Designing a nanobody against a Rho termination factor-like domain

How can a binder cover a patch of nonpolar side chains while also satisfying the acidic residues and exposed backbone around it? That is the problem at this site on the Rho termination factor-like N-terminal domain-containing protein from Calditrichota, where a short strand lies beside helices and loops.

Target sequence: MAEYTFAELKKKNVSQLRAIAKEVGIDGSSQMNKEHVLEKICQTLHIDMHVHHEVVGVDKAAIKKQIRELKKERDQYLQDKKPEELRRVRRRIKKLKNKLRSATV

Starting nanobody (VHH): QVQLVESGGGLVQAGGSLRLSCAASGYTSGINFMGWYRQAPGKERELVAGILGGSGTLYYADSVKGRFTISRDNAKNTVYLQMNSLKPEDTAVYYCAAILSGSGGKLYWGQGTQVTVSS

Predicted starting complex, target first:
């Protein structure tokens, strides 16, 4: 009889995670990558993978807030005719938007 | 239709032990998973220990590994949680839960039993 902690669940390979998912009744696990099947197991069993789930949610909200603040700075730099500052803040906004799209996949 | 009946909760001093029981009845399909969850005031309900119905594989929260033991009596479809070396932070309402075969992973919940650990 095997015993594991939930921390050890994160270290399993995709084949092991798919077997667990199938056993608990999660459909379509054979089509899921490692991160997706782990997330589905945790959602199904109500396991708080606090770092993984909350970090994704908090990162999105924090990133959206940062984009809003940077857009305010962008508008100010445009009005004040500060082209170097404007270019820098536009680059930062673009990087954050790309990070946001990556977190939603 | 499925019923989960918990028992064994109570008041205990830190360092003490309690044994929780959960009897499952009223199901027509197999049980894919049974587990114990707990919810402290102001916190989210968390899985403490679980047992997979097919393989019998056991899972524990890191915070209880080595102190709590989950076990199952297949003849009675009863799951136990032996809680040793109890700490005040273990204080919570403890819920039994199960996933039935064919339910698509849906958890069915018991009513809960209070465990209070005093210092």
């Amino acid at each position: 009889m095997a015993e594991y902690t939930f921390a050890e669940l994160k270290k399993k390979n995709v084949s092991q995670l798919r077997a667990i998912a199938k056993e608990v009744g999660i459909d379509g696990s054979s089509q899921m990558n490692k991160e997706h099947v782990l997330e589905k197991i945790c959602q199904t069993l109500h396991i708080d993978m606090h770092v993984h789930h909350e970090v994704v949610g908090v990162d999105k909200a924090a990133i959206k807030k940062q984009i809003r603040e940077l857009k305010k700075e962008r508008d100010q730099y445009l009005q004040d005719k500060k082209p170097e500052e404007l270019r820098r803040v536009r680059r930062r906004i673009k990087k954050l938007k790309n990070k946001l799209r990556s977190a939603t996949v | 239709q499925v019923q989960l009946v918990e028992s064994g909760g109570g008041l205990v001093q830190a360092g003490g032990s309690l044994r929780l029981s959960c009897a499952a009845s009223g199901y027509t399909s197999g049980i894919n998973f049974m587990g114990w969850y707990r919810q402290a005031p102001g916190k989210e309900r968390e899985l403490v220990a679980g047992i997979l119905g097919g393989s019998g594989t056991l899972y524990y929260a890191d915070s209880v590994k080595g102190r709590f033991t989950i076990s199952r009596d297949n003849a009675k479809n009863t799951v136990y949680l032996q809680m040793n070396s109890l700490k005040p932070e273990d204080t919570a309402v403890y819920y039994c839960a199960a996933i039935l075969s064919g339910s698509g992973g849906k958890l069915y919940w018991g009513q809960g039993t209070q465990v209070t650990v005093s210092s």

All structures and binding outcomes here are computed, and none comes from an experiment. Residues are numbered sequentially along each chain, not by an antibody scheme. Each variant is made from the running best, initially the starting nanobody.

1. If binder leucine 52 to arginine were built, would it beat the running best at binding? Prediction: Probably not; it would fall far short. Leu52, in CDR2, rests against target Glu23. Arginine might seem a natural partner for that acid, but the variant has no reliably modelled binding position. A charge may be poorly tolerated so near the target's nonpolar patch.

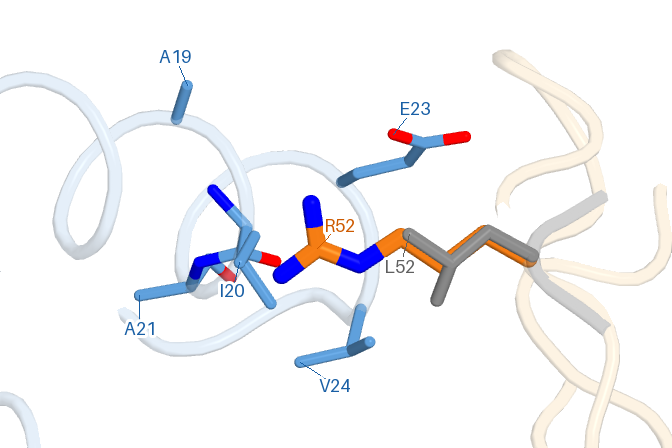
Binder leucine 52 to arginine, overlaid on the earlier pose, with the old side chain gray, the new one orange, and target residues including Ile20, Glu23 and Val24 blue. Throughout, dashed lines are the polar contacts of just the one model drawn; the text goes by what most predictions agree on, which may be fewer bonds.

2. Is the variant with binder phenylalanine 33 to leucine and isoleucine 99 to leucine expected to keep, gain or lose binding? Prediction: Likely to lose binding. In CDR1, Leu33 still meets target Leu45, but in CDR3, Leu99 only grazes target Val24, against which Ile99 sits snugly. Contacts with target Phe6 are also lost. Looser packing may be responsible, though neither substitution can be singled out.

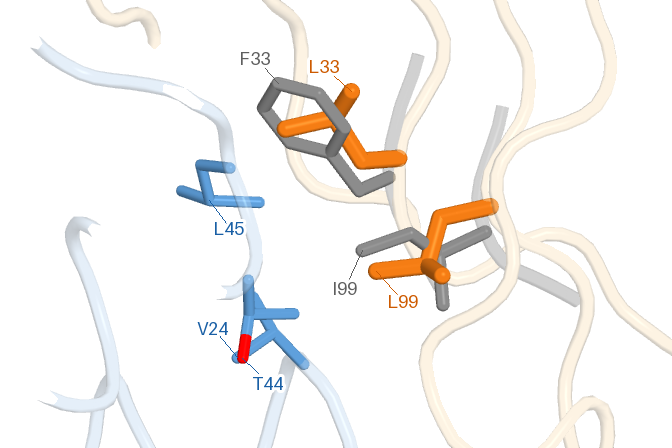
Binder phenylalanine 33 to leucine and isoleucine 99 to leucine, with target Val24, Thr44 and Leu45.

3. Does binder glycine 105 to threonine raise binding? Prediction: It does. Gly105, in CDR3, only skims target Val24, Gly25 and Thr44, whereas threonine settles against target Ile26 and Thr44. Its short, branched side chain probably fills space that glycine leaves empty. This variant becomes the running best.

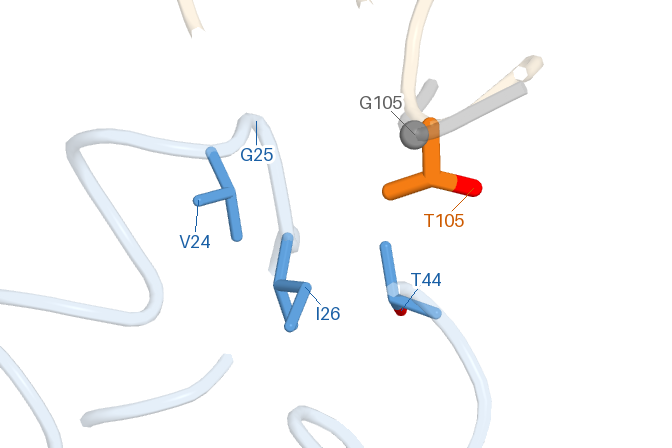
Binder glycine 105 to threonine, with target Val24, Gly25, Ile26 and Thr44.

4. With binder glycine 53 to aspartate and threonine 105 to phenylalanine, is binding stronger or weaker? Prediction: Much weaker. Asp53 in CDR2, like the glycine it replaces, just brushes target Glu23. Phe105 keeps the contacts with target Ile26 and Thr44 and adds Gly25. Repulsion between the acids or crowding by the ring could explain the loss, but their effects cannot be separated.

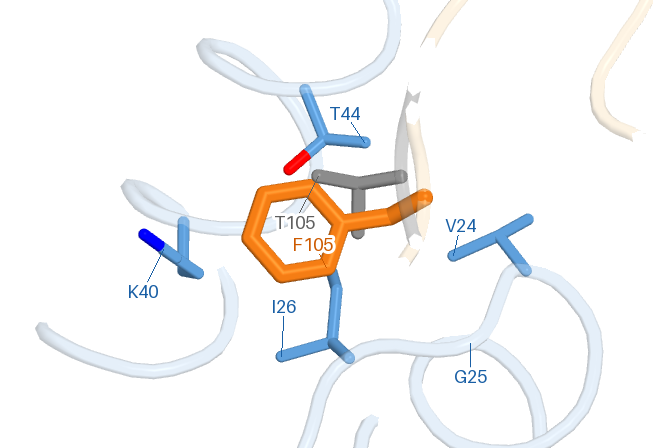
Binder threonine 105 to phenylalanine, with target Gly25, Ile26, Lys40 and Thr44.

5. Does binder isoleucine 99 to phenylalanine make binding less effective? Prediction: Yes, far less effective. In the running best, Ile99 lies in light contact with target Val24, Thr44 and Leu45. With phenylalanine, no dependable complex emerges, suggesting that this gap cannot take a rigid aromatic ring.

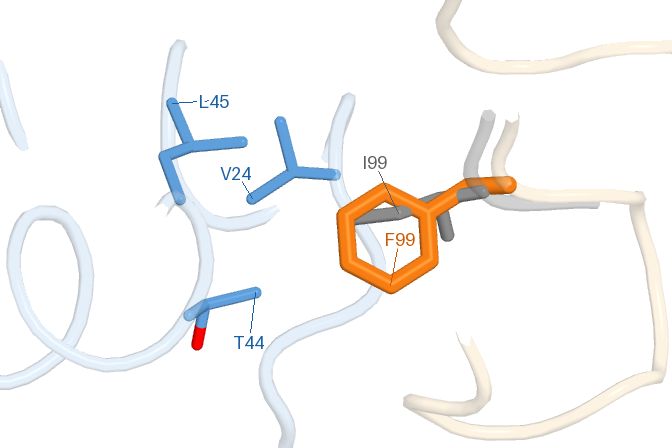
Binder isoleucine 99 to phenylalanine, with target Val24, Thr44 and Leu45.

6. Does binder leucine 58 to histidine help or hurt? Prediction: It hurts. This CDR2 position keeps its backbone hydrogen bonds to target Ala2 and Tyr4 and its contact with Glu3, but no longer reaches Met1. Binder Leu47 and Tyr59 also lose their packing against target Phe6, so the cost may lie in reduced nonpolar contact.

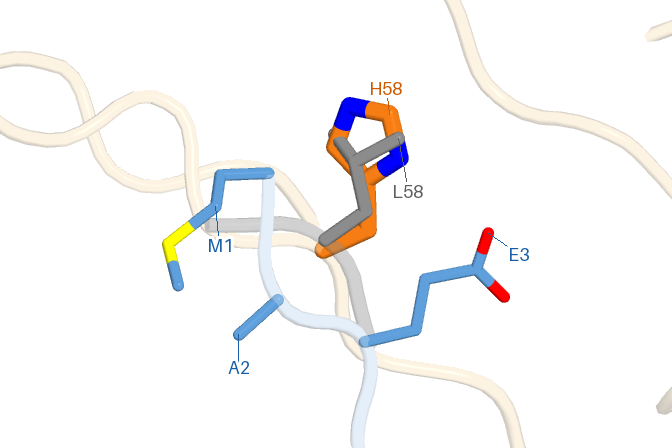
Binder leucine 58 to histidine, with target Met1, Ala2 and Glu3.

7. Would a variant with binder asparagine 32 to valine bind better than the running best? Prediction: Probably not; it would fall short. Asn32, in CDR1, lies against target Glu23 and Val24, while valine manages only a glancing contact with Glu23. A polar amide probably suits the exposed backbone at this helix end better than a branched hydrocarbon does.

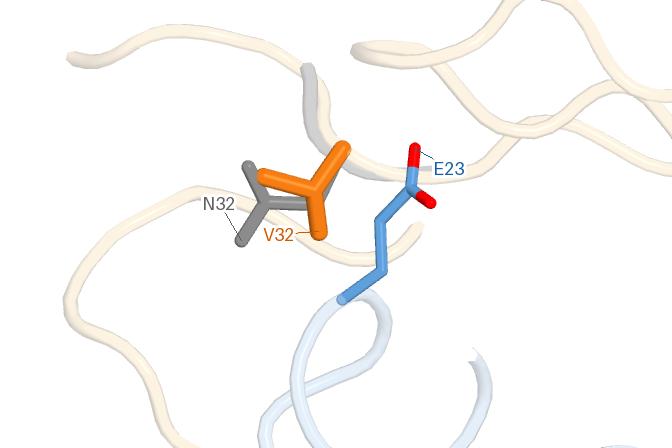
Binder asparagine 32 to valine beside target Glu23, with the earlier binder overlaid on the new pose.

8. Should we expect binder glycine 54 to proline to keep, gain or lose binding? Prediction: Likely to lose binding. The backbone of Gly54, in CDR2, hydrogen-bonds to target Glu23. Proline touches that residue but has no backbone NH to donate, and the missing bond is the likely cost.

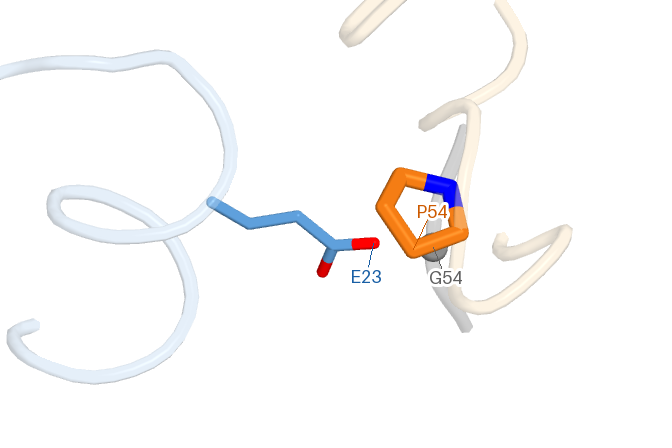
Binder glycine 54 to proline, with target Glu23.

9. Do binder leucine 58 to glycine and tyrosine 59 to methionine together raise binding? Prediction: They do. Gly58 gives up packing against target Met1 and Glu3 but preserves the backbone pairing with Ala2 and Tyr4. Its CDR2 neighbour Met59 retains target Tyr4 and Phe6, and trades Leu9 and Lys12 for Leu45. Elsewhere, binder Asn32 gains a hydrogen bond to the backbone of target Val24. Flexible methionine may fit the nonpolar patch better, but the credit belongs to the pair. Both substitutions join Thr105 in the running best.

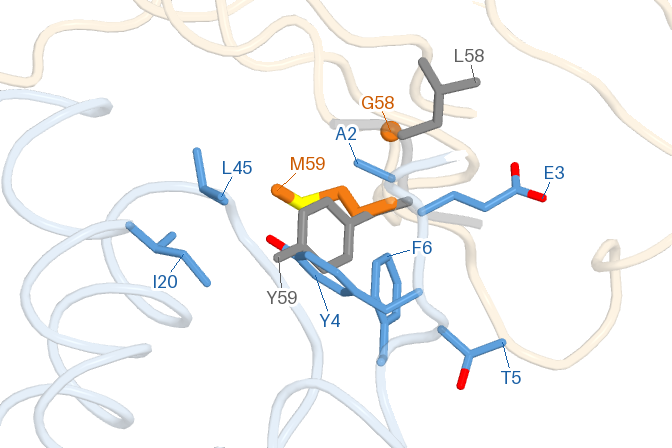
Binder leucine 58 to glycine and tyrosine 59 to methionine, with target Ala2 through Phe6, Ile20 and Leu45.

10. Is binding stronger or weaker with binder serine 55 to isoleucine? Prediction: Much weaker. Ser55, in CDR2, hydrogen-bonds to target Glu23 through its backbone and its hydroxyl. Isoleucine loses those bonds and hardly reaches the glutamate. A bulky hydrocarbon presumably leaves the carboxylate short of partners.

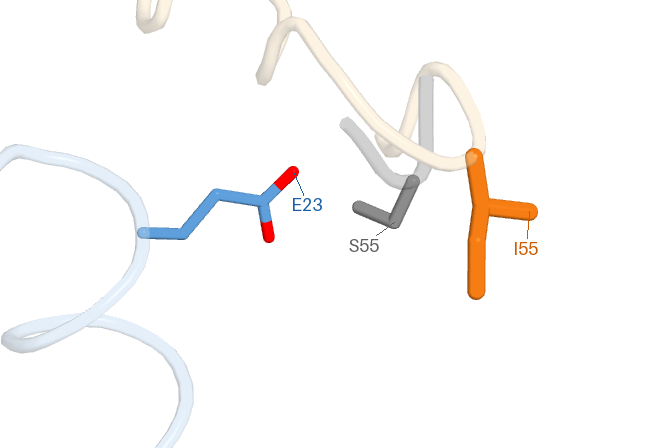
Binder serine 55 to isoleucine, with target Glu23.

11. Do binder glycine 58 to isoleucine and isoleucine 99 to methionine make binding less effective? Prediction: Yes, less effective. Ile58 keeps the backbone pairing and adds contact with target Glu3, and Met99 sits closer against target Val24. However, binder Asn32 loses its packing against target Glu23 and Val24, along with its hydrogen bond. That may outweigh the gains, though it is unclear which substitution is responsible.

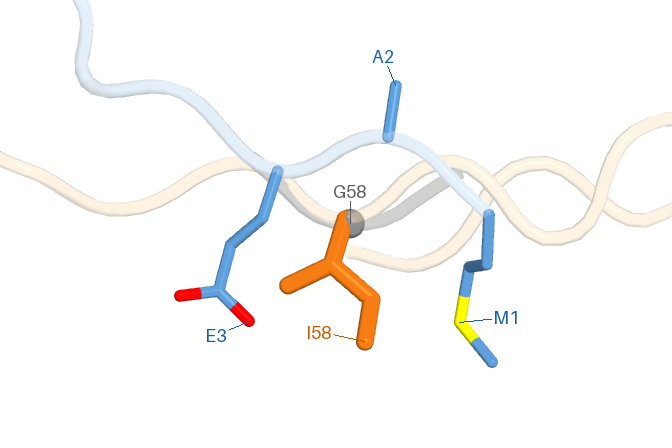
Binder glycine 58 to isoleucine, with target Met1, Ala2 and Glu3.

12. If binder leucine 52 to phenylalanine were built, would it outdo the running best at binding? Prediction: Probably not; they would be about even. The ring keeps leucine's contacts with target Ile20 and Glu23 and adds Val24 and Leu45. Meanwhile, binder Asn32 loses target Val24, and binder Met59 loses target Leu45, so contact seems merely to be redistributed. Leu52 stays.

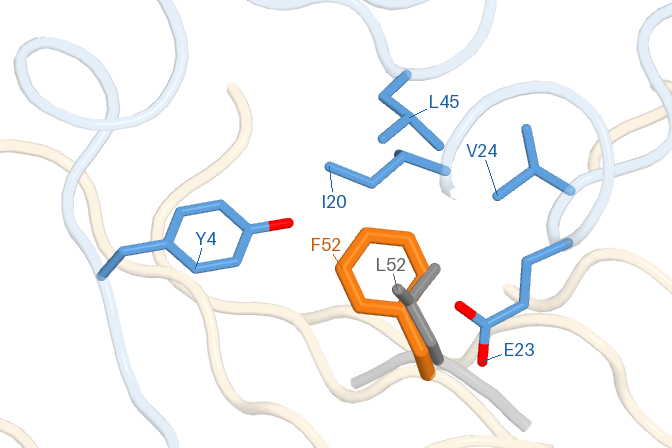
Binder leucine 52 to phenylalanine, with target Tyr4, Ile20, Glu23, Val24 and Leu45.

13. Is binder leucine 52 to methionine expected to keep, gain or lose binding? Prediction: Likely to keep it. Methionine remains against target Glu23 and exchanges Ile20 for Val24. Taken with the arginine and phenylalanine variants, this suggests that nonpolar character matters more here than exact shape. The running best is unchanged.

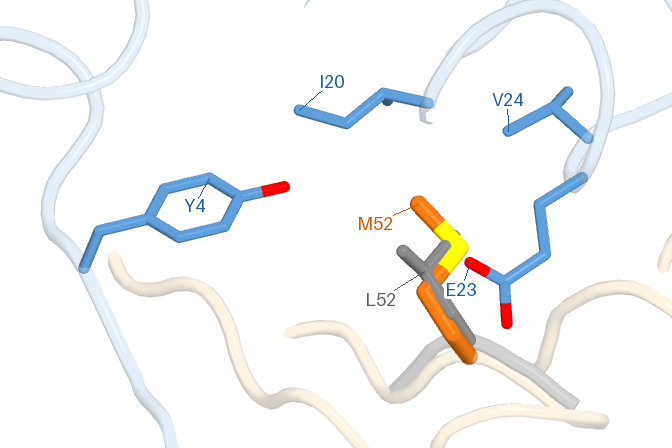
Binder leucine 52 to methionine, with target Tyr4, Ile20, Glu23 and Val24.

14. Does binder glycine 54 to lysine raise binding? Prediction: It doesn't; binding is about flat. Lysine preserves the backbone hydrogen bond to target Glu23 and also leans against that residue, while binder Lys65 gains a salt bridge to target Glu3. The additions bring no evident benefit, perhaps because water competes for exposed charges. Gly54 stays.

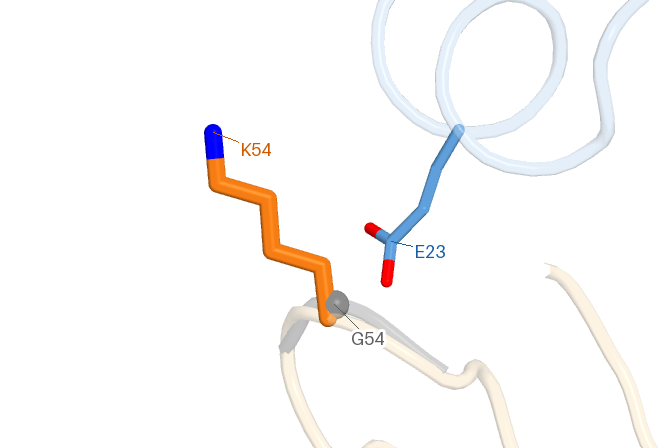
Binder glycine 54 to lysine, with target Glu23.

15. Which word fits binding after binder serine 55 to tyrosine: stronger or weaker? Prediction: Weaker. Tyrosine only grazes target Glu23, and the hydrogen bonds to it from binder positions 54 and 55 disappear. Tyrosine has a hydroxyl too, but probably holds it too far out to stand in for serine's.

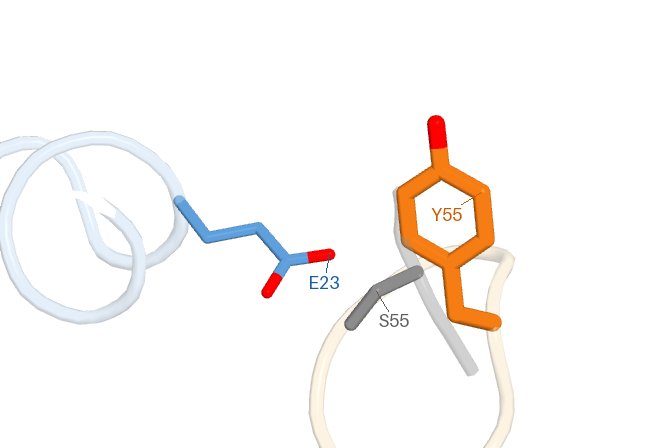
Binder serine 55 to tyrosine, with target Glu23.

16. Does binder glycine 54 to glutamine make binding less effective? Prediction: No; about equally effective. Glutamine keeps the backbone bond to target Glu23 and adds packing there, while binder Asn32 loses its bond to target Val24. Alongside proline and lysine, this suggests that position 54 contributes mainly through its backbone. The running best keeps glycine.

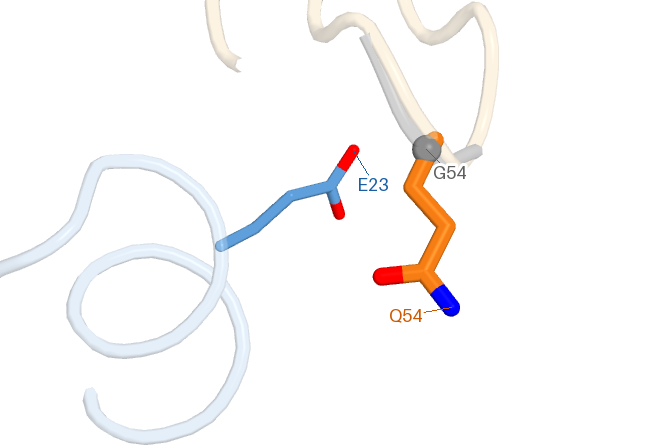
Binder glycine 54 to glutamine, with target Glu23.

17. Does binder phenylalanine 33 to aspartate help or hurt? Prediction: It hurts greatly. Phe33 covers target Leu45, and the aspartate variant cannot be placed on the target with any certainty. The substitution probably both removes nonpolar packing and puts a charge where burial is costly.

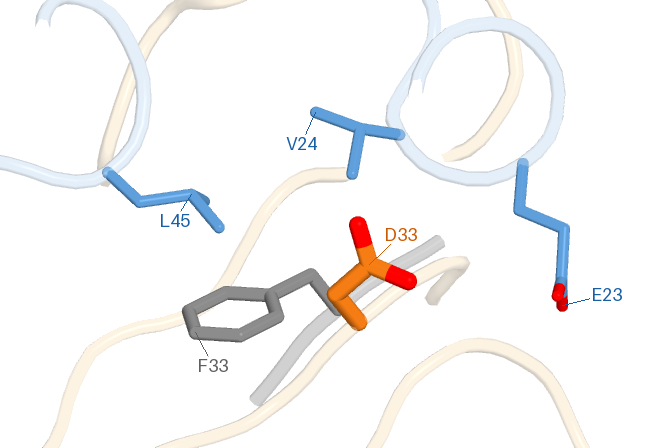
Binder phenylalanine 33 to aspartate, overlaid on the earlier pose, with target Glu23, Val24 and Leu45.

Which design is best overall? It is variant 9, carrying binder leucine 58 to glycine, tyrosine 59 to methionine and glycine 105 to threonine. It is predicted to bind far better than the starting nanobody, and its interface is modelled with confidence.

Final sequence: QVQLVESGGGLVQAGGSLRLSCAASGYTSGINFMGWYRQAPGKERELVAGILGGSGTGMYADSVKGRFTISRDNAKNTVYLQMNSLKPEDTAVYYCAAILSGSGTKLYWGQGTQVTVSS

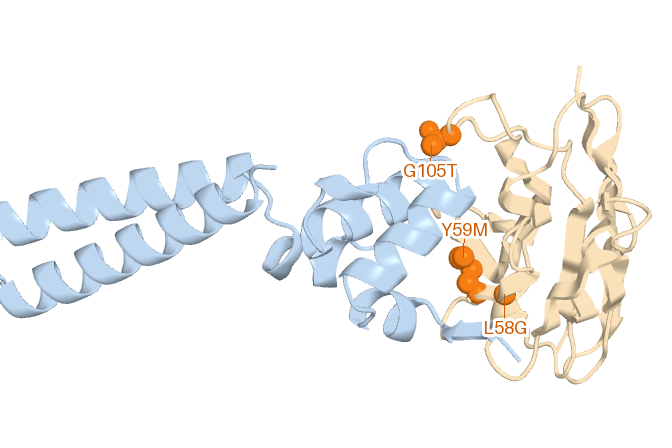
The final complex, with the target pale blue, the binder pale orange, and side chains that differ from the start as orange spheres.

What does this target want from a binder? The predictions favor backbone pairing between binder positions 58 and 60 and target Ala2, Tyr4 and Phe6. They also favor hydrogen bonds around target Glu23 and Val24, supplied by a free backbone NH at binder position 54, a small hydroxyl side chain at 55 and asparagine at 32.

For the nonpolar patch, they favor binder Phe33 against target Leu45, a hydrophobic residue at binder position 52 (leucine, methionine or phenylalanine), and the binder's Gly58 and Met59 together, with the methionine reaching target Tyr4, Phe6 and Leu45. A compact threonine at binder position 105 extends the interface to target Ile26 and Thr44.

On the binder, the predictions argue against aspartate at 33, arginine at 52, valine at 32, proline at 54, bulky side chains at 55 and phenylalanine at 99. Extra contact alone is a poor guide to predicted binding, especially when a neighbouring residue loses its own hold on the target.